# Designing a minibinder for a gammaproteobacterial AAA-type ATPase domain

The starting design was an 85-residue minibinder that could not be placed reliably on its target, an ATPase AAA-type core domain-containing protein from Gammaproteobacteria. All structures and binding outcomes here were computed, not measured.

Target sequence: MRDKKNNQVLSSLDDLRLEFVSALIGCLRTESKKERWLEAIEKLSCDQNFSNMGLSILNTRYISLKDNTIDAQVDSDEFRDLFYQDIQKYLSRMSSGHAIVLFTVTRLVDTVGEKSLVLLDEPEGHLHPPLLAAFLRTLSDLLYAKNGVAIIATHSPVVLQEVPKSCVWKVIRSREAITVKRPDIETFGENLGVLTREVFSLEVESSGYHSLLAKSVESGLSYEDILTQYGSQIGLEGRTVLKAMVLNRDSGKTQ

Starting design: MSFNIYVFDLDDDDDDDEDDIEEIIERLLESLAESGSSDRLAAIAAASLFLGDPDDDKVPDYFQKYEKDDDDDDTIIIVILPYPN

Here is the predicted structure of the unmutated complex.
């Protein structure tokens, strides 16, 4: 960790917060961006923990500070630093996931112009599912308004659940070949277990609970005996998979 | 665990340059070259969306520059927003 260059991790949180404050000022000083920023915060507030932060107060604090500042100084680094100090208590109470979403959405509202291209790499790495869903909805609405496009790389079935099949490509790299295809199923609002199998079909079957259930099925036991073997501690999706495996085994016998 | 977001302006009003999608993608690939494997896969997937028929297994020239990436077999999902109406 490190120091001037090498203390970058220790100072990087303040740098990120100052970048956020600069972007926030950019959003709040322009009426159209302010309306979009407030709409975005409202959409994100369908997540209750995000809603509890009451982040519309940041606009109120901005107006208060701006009203006490000479117009020539509103765009200064001094104003930004004062604003950061004024709102720092709200920022320090955030989880890292909420901060990432707030900073990202604020930056996007400030910087996304007409016909922008936005690339996101595995946004689910920081976000629990309800917040991820709200973020994706907010992003899609912003880009629609701006005729922009986002390309999101993800391994998360939760992301698929929020978008239709027409938004989705599966990219499969096997050795030296790349295959690109649509999902075989509609994805919007689909069951997460179904989406997980769509994303990870071979990986799920070769590892995890599918493999354990498959081994139990190969032993010849009935569905009820296998369920008892697990102490009845199999969730509804797993029981559905298990029943399908047993039926397939038994129908393969024919007669 | 950093902010993994990149914003590019595709609309250049000062310029009679009519960059095609392939040039934009090549610049994106160069911009992401030192990123992790998922960033390279995202760039590859973006480029692949401009191939037309996804059943065609030909690899475009700019993909061949990145075939030497020795990542193991991998599947990644590419989502394109906004949601179509």
């Amino acid at each position: 960790m490190r120091d001037k260059k090498n203390n970058q991790v220790l100072s990087s949180l303040d740098d990120l917060r100052l970048e956020f404050v600069s972007a926030l000022i950019g959003c709040l000083r322009t009426e159209s961006k302010k309306e979009r920023w407030l709409e975005a915060i409202e959409k994100l507030s369908c997540d209750q923990n995000f809603s509890n932060m009451g982040l519309s107060i940041l606009n109120t604090r901005y107006i208060s500070l701006k009203d006490n500042t000479i117009d020539a100084q509103v765009d200064s680094d001094e104003f930004r630093d004062l604003f950061y100090q004024d709102i720092q208590k709200y920022l320090s109470r955030m989880s890292s996931g909420h901060a990432i979403v707030l900073f990202t959405v604020t930056r996007l509202v400030d910087t996304v112009g007409e016909k922008s291209l936005v690339l996101l790499d595995e946004p689910e790495g920081h976000l629990h599912p309800p917040l991820l869903a709200a973020f994706l909805r907010t992003l899609s609405d912003l880009l629609y308004a701006k005729n922009g496009v986002a390309i999101i790389a993800t391994h998360s079935p939760v992301v698929l659940q929020e978008v239709p099949k027409s938004c989705v490509w599966k990219v499969i790299r096997s050795r030296e070949a790349i295959t690109v295809k649509r999902p075989d199923i509609e994805t919007f609002g689909e069951n997460l277990g179904v989406l997980t199998r769509e994303v990870f079909s071979l990986e799920v079957e070769s590892s995890g609970y599918h493999s354990l259930l498959a081994k139990s099925v190969e032993s010849g036991l009935s569905y009820e005996d296998i369920l008892t073997q697990y102490g009845s501690q199999i969730g509804l999706e797993g029981r559905t998979v298990l029943k399908a495996m047993v039926l397939n085994r038994d129908s393969g016998k024919t007669q | 665990m950093s902010f993994n977001i990149y914003v590019f302006d595709l609309d250049d009003d000062d310029d009679d340059d009519e960059d095609d999608i392939e040039e934009i993608i090549e610049r994106l690939l160069e911009s992401l070259a030192e990123s992790g494997s998922s960033d390279r896969l995202a760039a590859i997937a973006a480029a692949s969306l401009f191939l037309g028929d996804p059943d065609d297994d030909k690899v475009p020239d700019y993909f061949q520059k990145y075939e030497k990436d020795d990542d193991d077999d991998d599947t990644i999902i590419i989502v394109i927003l906004p949601y179509p109406n």

Below, residues numbered up to 85 are the binder's, and those from 100 upward are the target's.

## 1. p.Ile44Ala + p.Asp73Tyr + p.Pro84Gly

Ile44 in the second helix and loop residues Asp73 and Pro84 had no assignable contacts. Predicted affinity was roughly maintained. The binder still lacked a dependable position, and the starting design was kept.

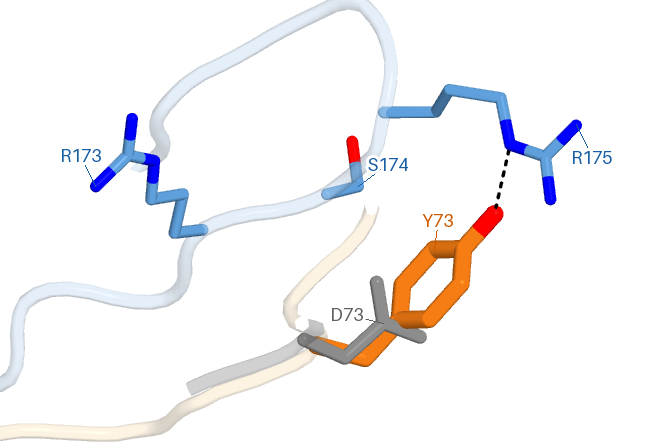
Binder p.Asp73Tyr, old side chain gray and new orange, with target Arg173, Ser174 and Arg175 in blue. Throughout, dashed lines are the polar contacts of just the one model drawn; the text follows the consensus of the predictions, so the two can differ.

## 2. p.Tyr6Lys + p.Asp39Met + p.Ile78Leu

This step changed the first strand, second helix and second strand respectively, none with known partners. Under this variant, modelled interaction was strongly favoured, and it became the best design so far.

The backbones of Lys6 and Leu78 hydrogen-bonded to those of target Leu119 and Trp169. Met39 lay against Leu119 and Asp121, and Leu78 against Ile151, Ala153 and Val171. Removing a charge and reshaping a hydrophobic side chain plausibly suited this largely nonpolar surface, though no substitution was tested alone.

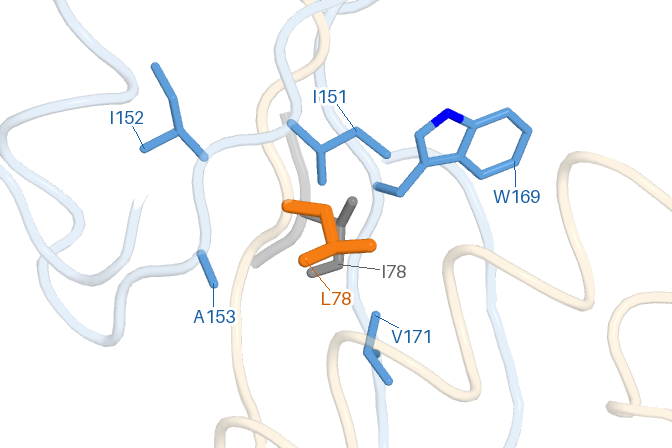
Binder p.Ile78Leu with target Ile151, Ala153, Trp169 and Val171.

## 3. p.Leu41Phe + p.Asp57Glu + p.Leu78Glu

Helical Leu41 touched target Val171, Arg173 and Ile178, loop residue Asp57 bonded to Val180 through the backbone, and Leu78 occupied its nonpolar patch. Introducing these substitutions gave a large decline in predicted binding.

Phe41 and Glu57 preserved the old contacts, but Glu78 lost Ala153 and Val171. Putting a carboxylate among hydrophobic side chains was the likeliest cost.

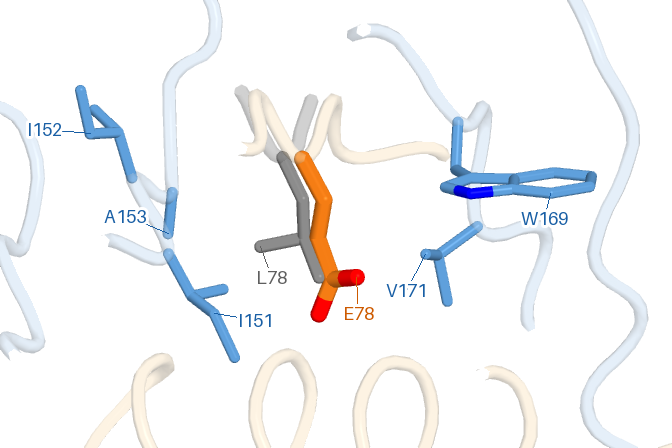
Binder p.Leu78Glu with target Ile151, Ala153 and Val171.

## 4. p.Phe3Ile + p.Asp11Gly + p.Pro84Asn

Among these loop residues, Phe3 contacted target Ile100, Thr104, Pro123 and Phe135, Asp11 met Lys115, and Pro84 met Pro164. In this variant, predicted recognition was better, and all three substitutions were carried forward.

Ile3 gave up Phe135, and Gly11 and Asn84 had no lasting partners. Elsewhere, Met1 reached target His126 and Ile24 reached Leu117. The contacts did not clearly explain the gain.

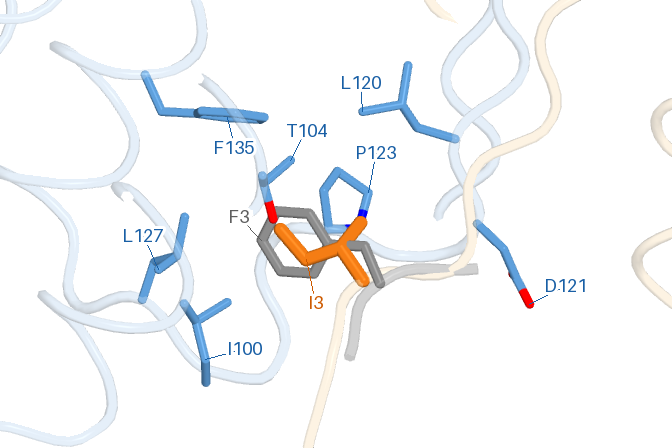
Binder p.Phe3Ile with target Ile100, Thr104, Pro123 and Phe135.

## 5. p.Ile5Trp + p.Val59Ile + p.Ile77Asp

In the strands, Ile5 touched target Thr104, Leu108 and Leu120, and Ile77 touched Thr154, Leu160 and Val199. Loop residue Val59 paired with Ile178. Computed affinity worsened sharply.

Trp5 added Arg107, and Ile59 kept its partner. Asp77 formed a salt bridge with Lys170 but lost packing against Thr154 and Val199, suggesting that the ion pair could not repay the lost hydrophobic contact.

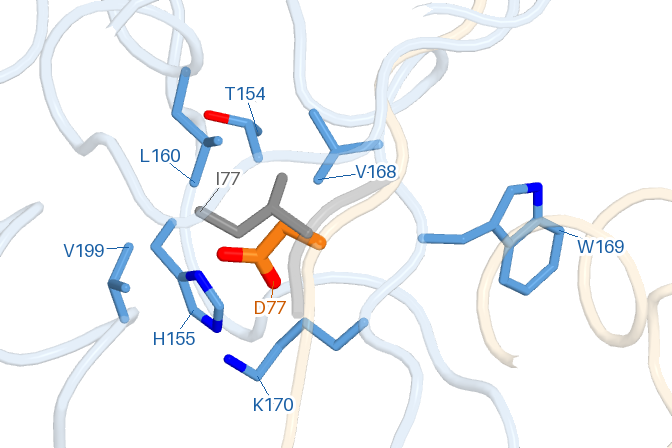
Binder p.Ile77Asp with target Thr154, Leu160, Lys170 and Val199.

## 6. p.Asp57Asn + p.Asp73Tyr + p.Leu78Gln

Asp57 paired with target Val180, Asp73 touched Ser174 and bonded to the Arg175 backbone, and Leu78 covered Ile151, Ala153 and Val171. Under this variant, predicted interaction was strongly disfavoured.

Asn57 kept its bond, whereas Tyr73 lost the one to Arg175. Gln78 gave up Ala153 and Val171, as glutamate had, so even uncharged polarity seemed unwelcome there.

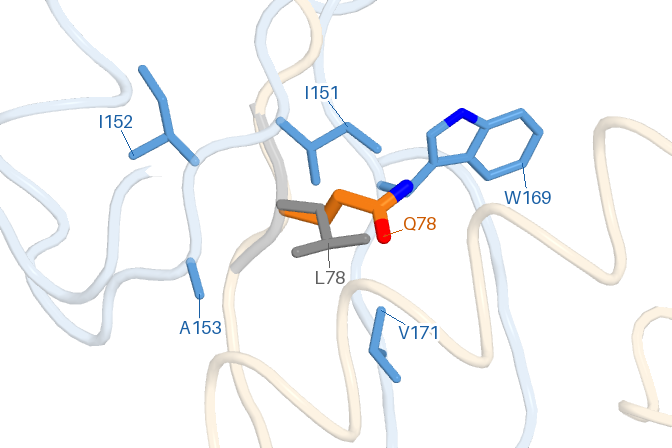
Binder p.Leu78Gln with target Ile151, Ala153, Trp169 and Val171.

## 7. p.Ser37Trp + p.Lys58Tyr + p.Ile80Leu

Helical Ser37 hydrogen-bonded to target Arg173, loop residue Lys58 grazed Ile178 and Thr179, and second-strand Ile80 rested on Trp169. These substitutions brought a steep decline in modelled binding.

Trp37 touched Arg173 without hydrogen bonds, Tyr58 had no stable contact, and Leu80 shifted to Ile151. Leu41 also lost target Val171, perhaps because the bulky tryptophan displaced the helix.

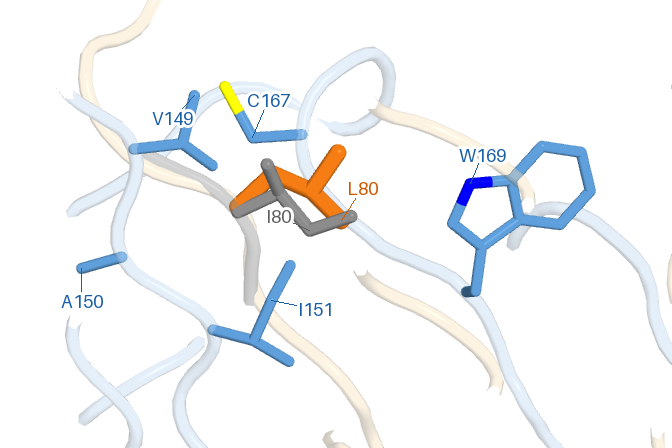
Binder p.Ile80Leu with target Ile151, Cys167 and Trp169.

## 8. p.Ile5Lys + p.Asp9Phe + p.Glu67Asn

Ile5 sat against target Thr104, Leu108 and Leu120, first-strand Asp9 brushed Lys115 and Ser116, and loop residue Glu67 formed a salt bridge with Arg173. In this variant, predicted recognition was poorer.

Lys5 left the hydrophobic site, Phe9 moved onto Thr104, Arg107, Leu108 and Val118, and Asn67 lost the salt bridge. New backbone pairings suggested that the strand had slid, burying phenylalanine instead of lysine.

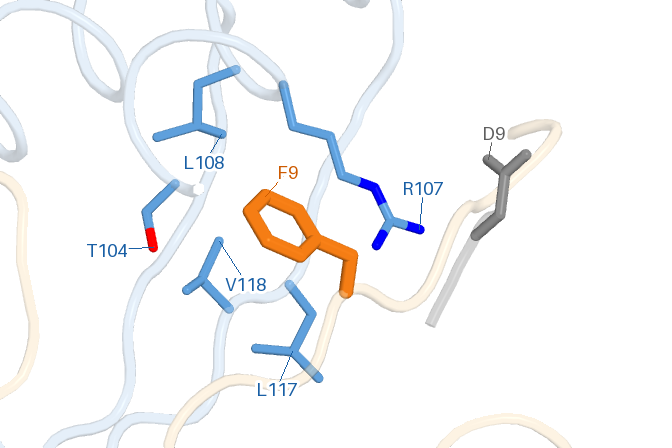
Binder p.Asp9Phe, with the old binder overlaid on the new pose, and target Thr104, Arg107, Leu108 and Val118.

## 9. p.Lys6Ile + p.Ser37Val + p.Tyr83Leu

Lys6 paired with target Leu119, Ser37 bonded to Arg173, and loop residue Tyr83 touched Pro164 and Cys167. Expected affinity worsened.

Ile6 kept the backbone bond, and Leu83 exchanged Pro164 for Arg137, Ser140 and Val163. Val37, like tryptophan earlier, lost the hydrogen bonds to Arg173, which may have contributed.

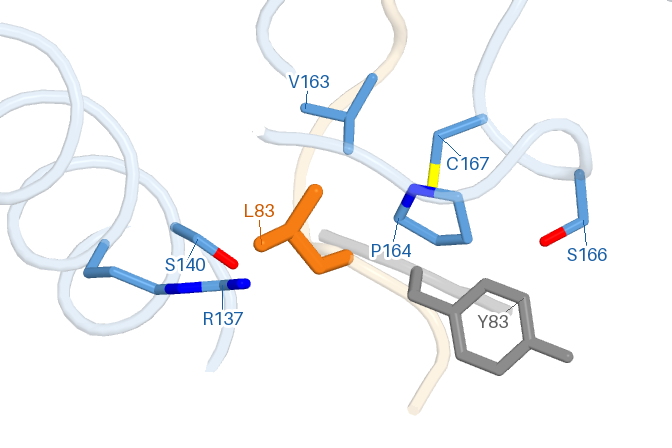
Binder p.Tyr83Leu with target Arg137, Ser140, Val163, Pro164 and Cys167.

## 10. p.Asp9Lys + p.Asp72Glu + p.Leu81Met

Asp9 skimmed target Lys115 and Ser116, loop residue Asp72 bonded to Arg173, and second-strand Leu81 contacted Leu139, Ser140 and Ile152. Under this variant, computed interaction was disfavoured.

Lys9 remained peripheral and Glu72 kept its bond. Met81 traded Leu139 and Ile152 for Val163, so its flexible chain possibly filled the site less well.

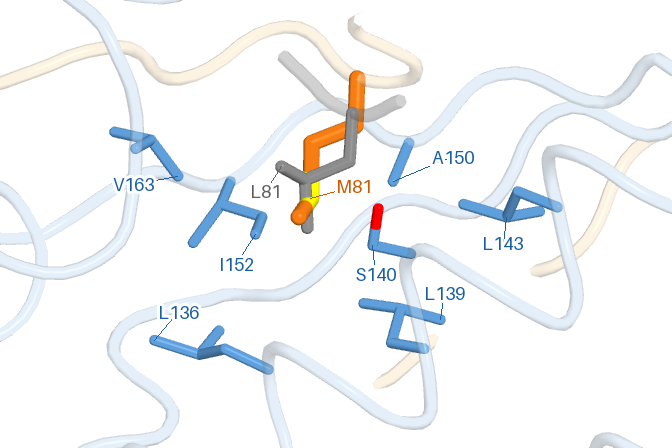
Binder p.Leu81Met with target Leu139, Ser140, Ile152 and Val163.

## 11. p.Val7Ile + p.Asp74Val + p.Ile77Pro

In the strands, Val7 touched target Val118, Asp74 hydrogen-bonded to His155 and Arg173, and Ile77 lay against Thr154, Leu160 and Val199. Introducing these substitutions gave a decline in predicted binding.

Ile7 and Pro77 both gained neighbours, while Val74 lost the His155 bond. Proline lacks a backbone NH and may have strained the strand, although its bond to Thr154 survived.

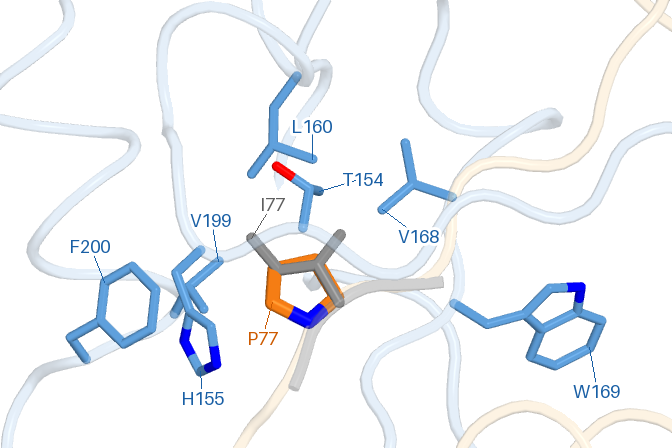
Binder p.Ile77Pro with target Thr154, Leu160, Val199 and Phe200.

## 12. p.Met1Gly + p.Thr75Tyr + p.Tyr83Pro

Terminal Met1 touched target Ile100 and His126, second-strand Thr75 met Phe200, and Tyr83 met Pro164 and Cys167. In this variant, modelled recognition was better, making it the best design so far.

Tyr75 lay against His155, Leu202 and Glu203, with a backbone hydrogen bond to His155, and Pro83 contacted Ser166 and Cys167. Gly1 made little contact, but Ser2 now bonded to His126. The aromatic ring's wider reach may have helped, though either end of the chain could also have contributed.

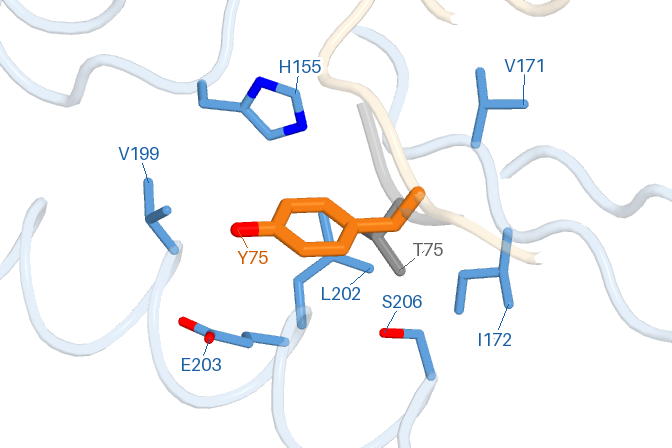
Binder p.Thr75Tyr with target His155, Leu202 and Glu203.

## 13. p.Glu67Leu + p.Asp72Glu + p.Asp74Val

All three acidic residues met target Arg173: Glu67 through a salt bridge, Asp72 only faintly, and Asp74 through the backbone. Predicted affinity worsened.

Contacts at positions 72 and 74 were unchanged, but Leu67 offered only packing against Arg173 and Ile178. Removing two negative charges near the arginine was a plausible cause.

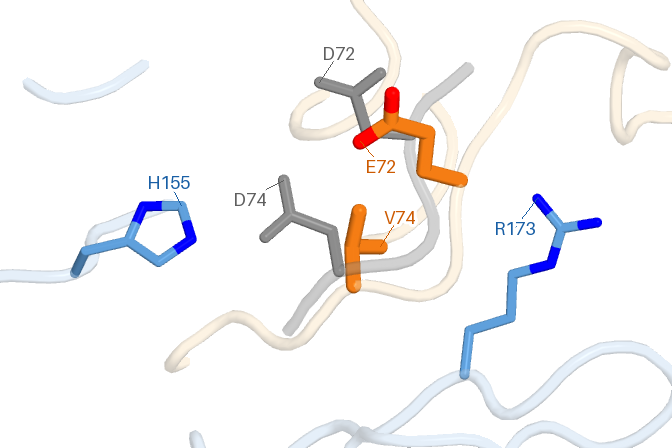
Binder p.Asp72Glu + p.Asp74Val with target His155 and Arg173.

## 14. p.Asp9Trp + p.Leu78Ile + p.Leu81Val

Asp9 grazed target Lys115, while Leu78 now rested on Trp169 and Val171, and Leu81 on Ala150 and Cys167. Under this variant, predicted interaction was heavily disfavoured.

Trp9 reached Gly113, Ile78 lost its packing against Trp169, and Val81 exchanged Cys167 for Leu143. Binder Asp20 also lost its salt bridge to Lys115. Backbone bonds at 78 and 81 persisted, so side-chain shape may have mattered. The unplaced starting design had also carried Ile78.

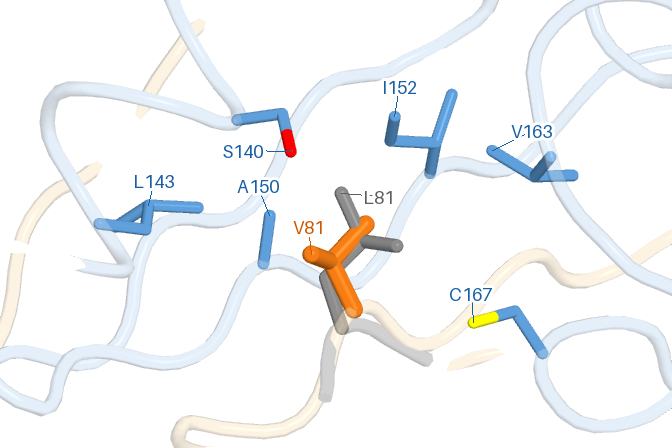
Binder p.Leu81Val with target Leu143, Ala150 and Cys167.

## 15. p.Ile5Leu + p.Leu78Tyr + p.Pro83Arg

Ile5 touched target Leu108, Val118 and Leu120 and bonded to Arg107. Leu78 met Trp169 and Val171, and Pro83 met Ser166 and Cys167. These substitutions produced a large decline in computed binding.

Leu5 lost Val118 and the hydrogen bond, and Arg83 found no regular partner. Tyr78 contacted Ile151, Ala153 and Val171 but may have been too large for that patch.

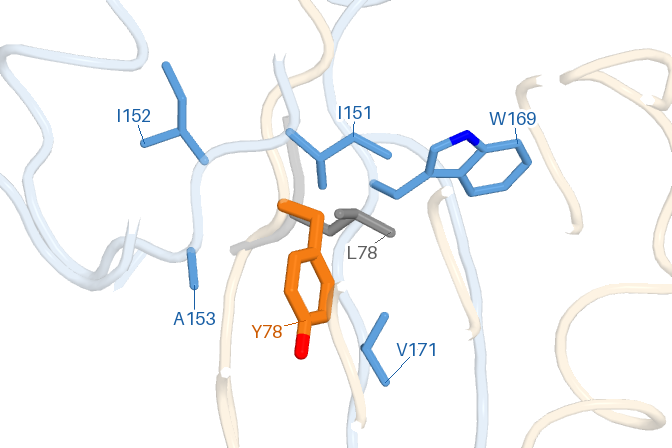
Binder p.Leu78Tyr with target Ile151, Ala153, Trp169 and Val171.

## 16. p.Asp20Asn + p.Asp71Gln + p.Ile80Val

Asp20 in the first helix and Asp71 in a loop formed salt bridges with target Lys115 and Arg173 respectively, and Ile80 touched Ile151. In this variant, predicted recognition was poorer.

Both neutral amides disengaged, and Val80 kept only its backbone bond to Cys167. Lost charge pairing and a shorter hydrophobic side chain could each have contributed.

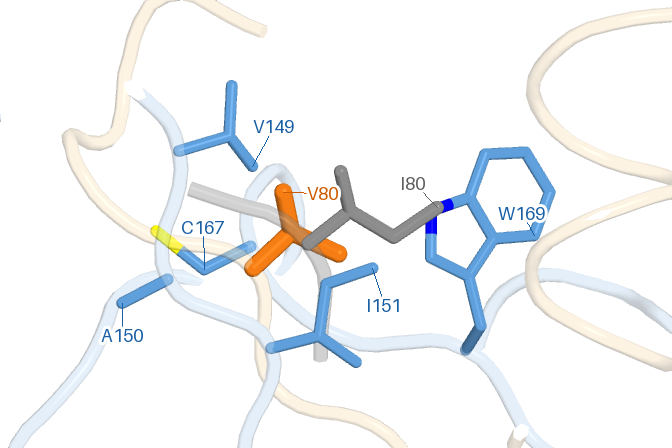
Binder p.Ile80Val with target Ile151, Cys167 and Trp169.

## The final design and what the target wants

The best design overall came from step 12, with a confidently modelled interface and far better predicted binding than the start. It carried p.Met1Gly + p.Phe3Ile + p.Tyr6Lys + p.Asp11Gly + p.Asp39Met + p.Thr75Tyr + p.Ile78Leu + p.Tyr83Pro + p.Pro84Asn.

Final design: GSINIKVFDLGDDDDDDEDDIEEIIERLLESLAESGSSMRLAAIAAASLFLGDPDDDKVPDYFQKYEKDDDDDDYIILVILPPNN

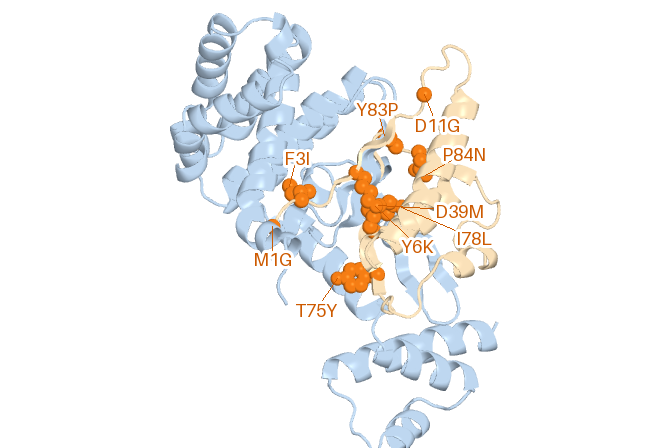
The final complex, target pale blue and binder pale orange, with side chains that differ from the start as orange spheres.

The predictions favoured two binder strands pairing with the target's backbone, one along Leu117 to Asp121, the other between Ala150 to Thr154 and Cys167 to Arg173. Aliphatic side chains carried the packing: isoleucine at binder positions 5, 77 and 80 and leucine at 78 and 81, supported by Ile3, Met39, Leu41 and aromatic Tyr75. At the edges, they favoured acidic Asp20 facing target Lys115, acidic Glu67 and Asp71 facing Arg173, and a small polar residue at 37.

Because substitutions came in groups, these preferences remain inferences. The predictions argued against charged or polar side chains at the hydrophobic strand sites, proline at 77, and neutralising the salt bridges. Even conservative swaps deserved caution, especially at 78, where every variant that replaced leucine was predicted to bind far worse.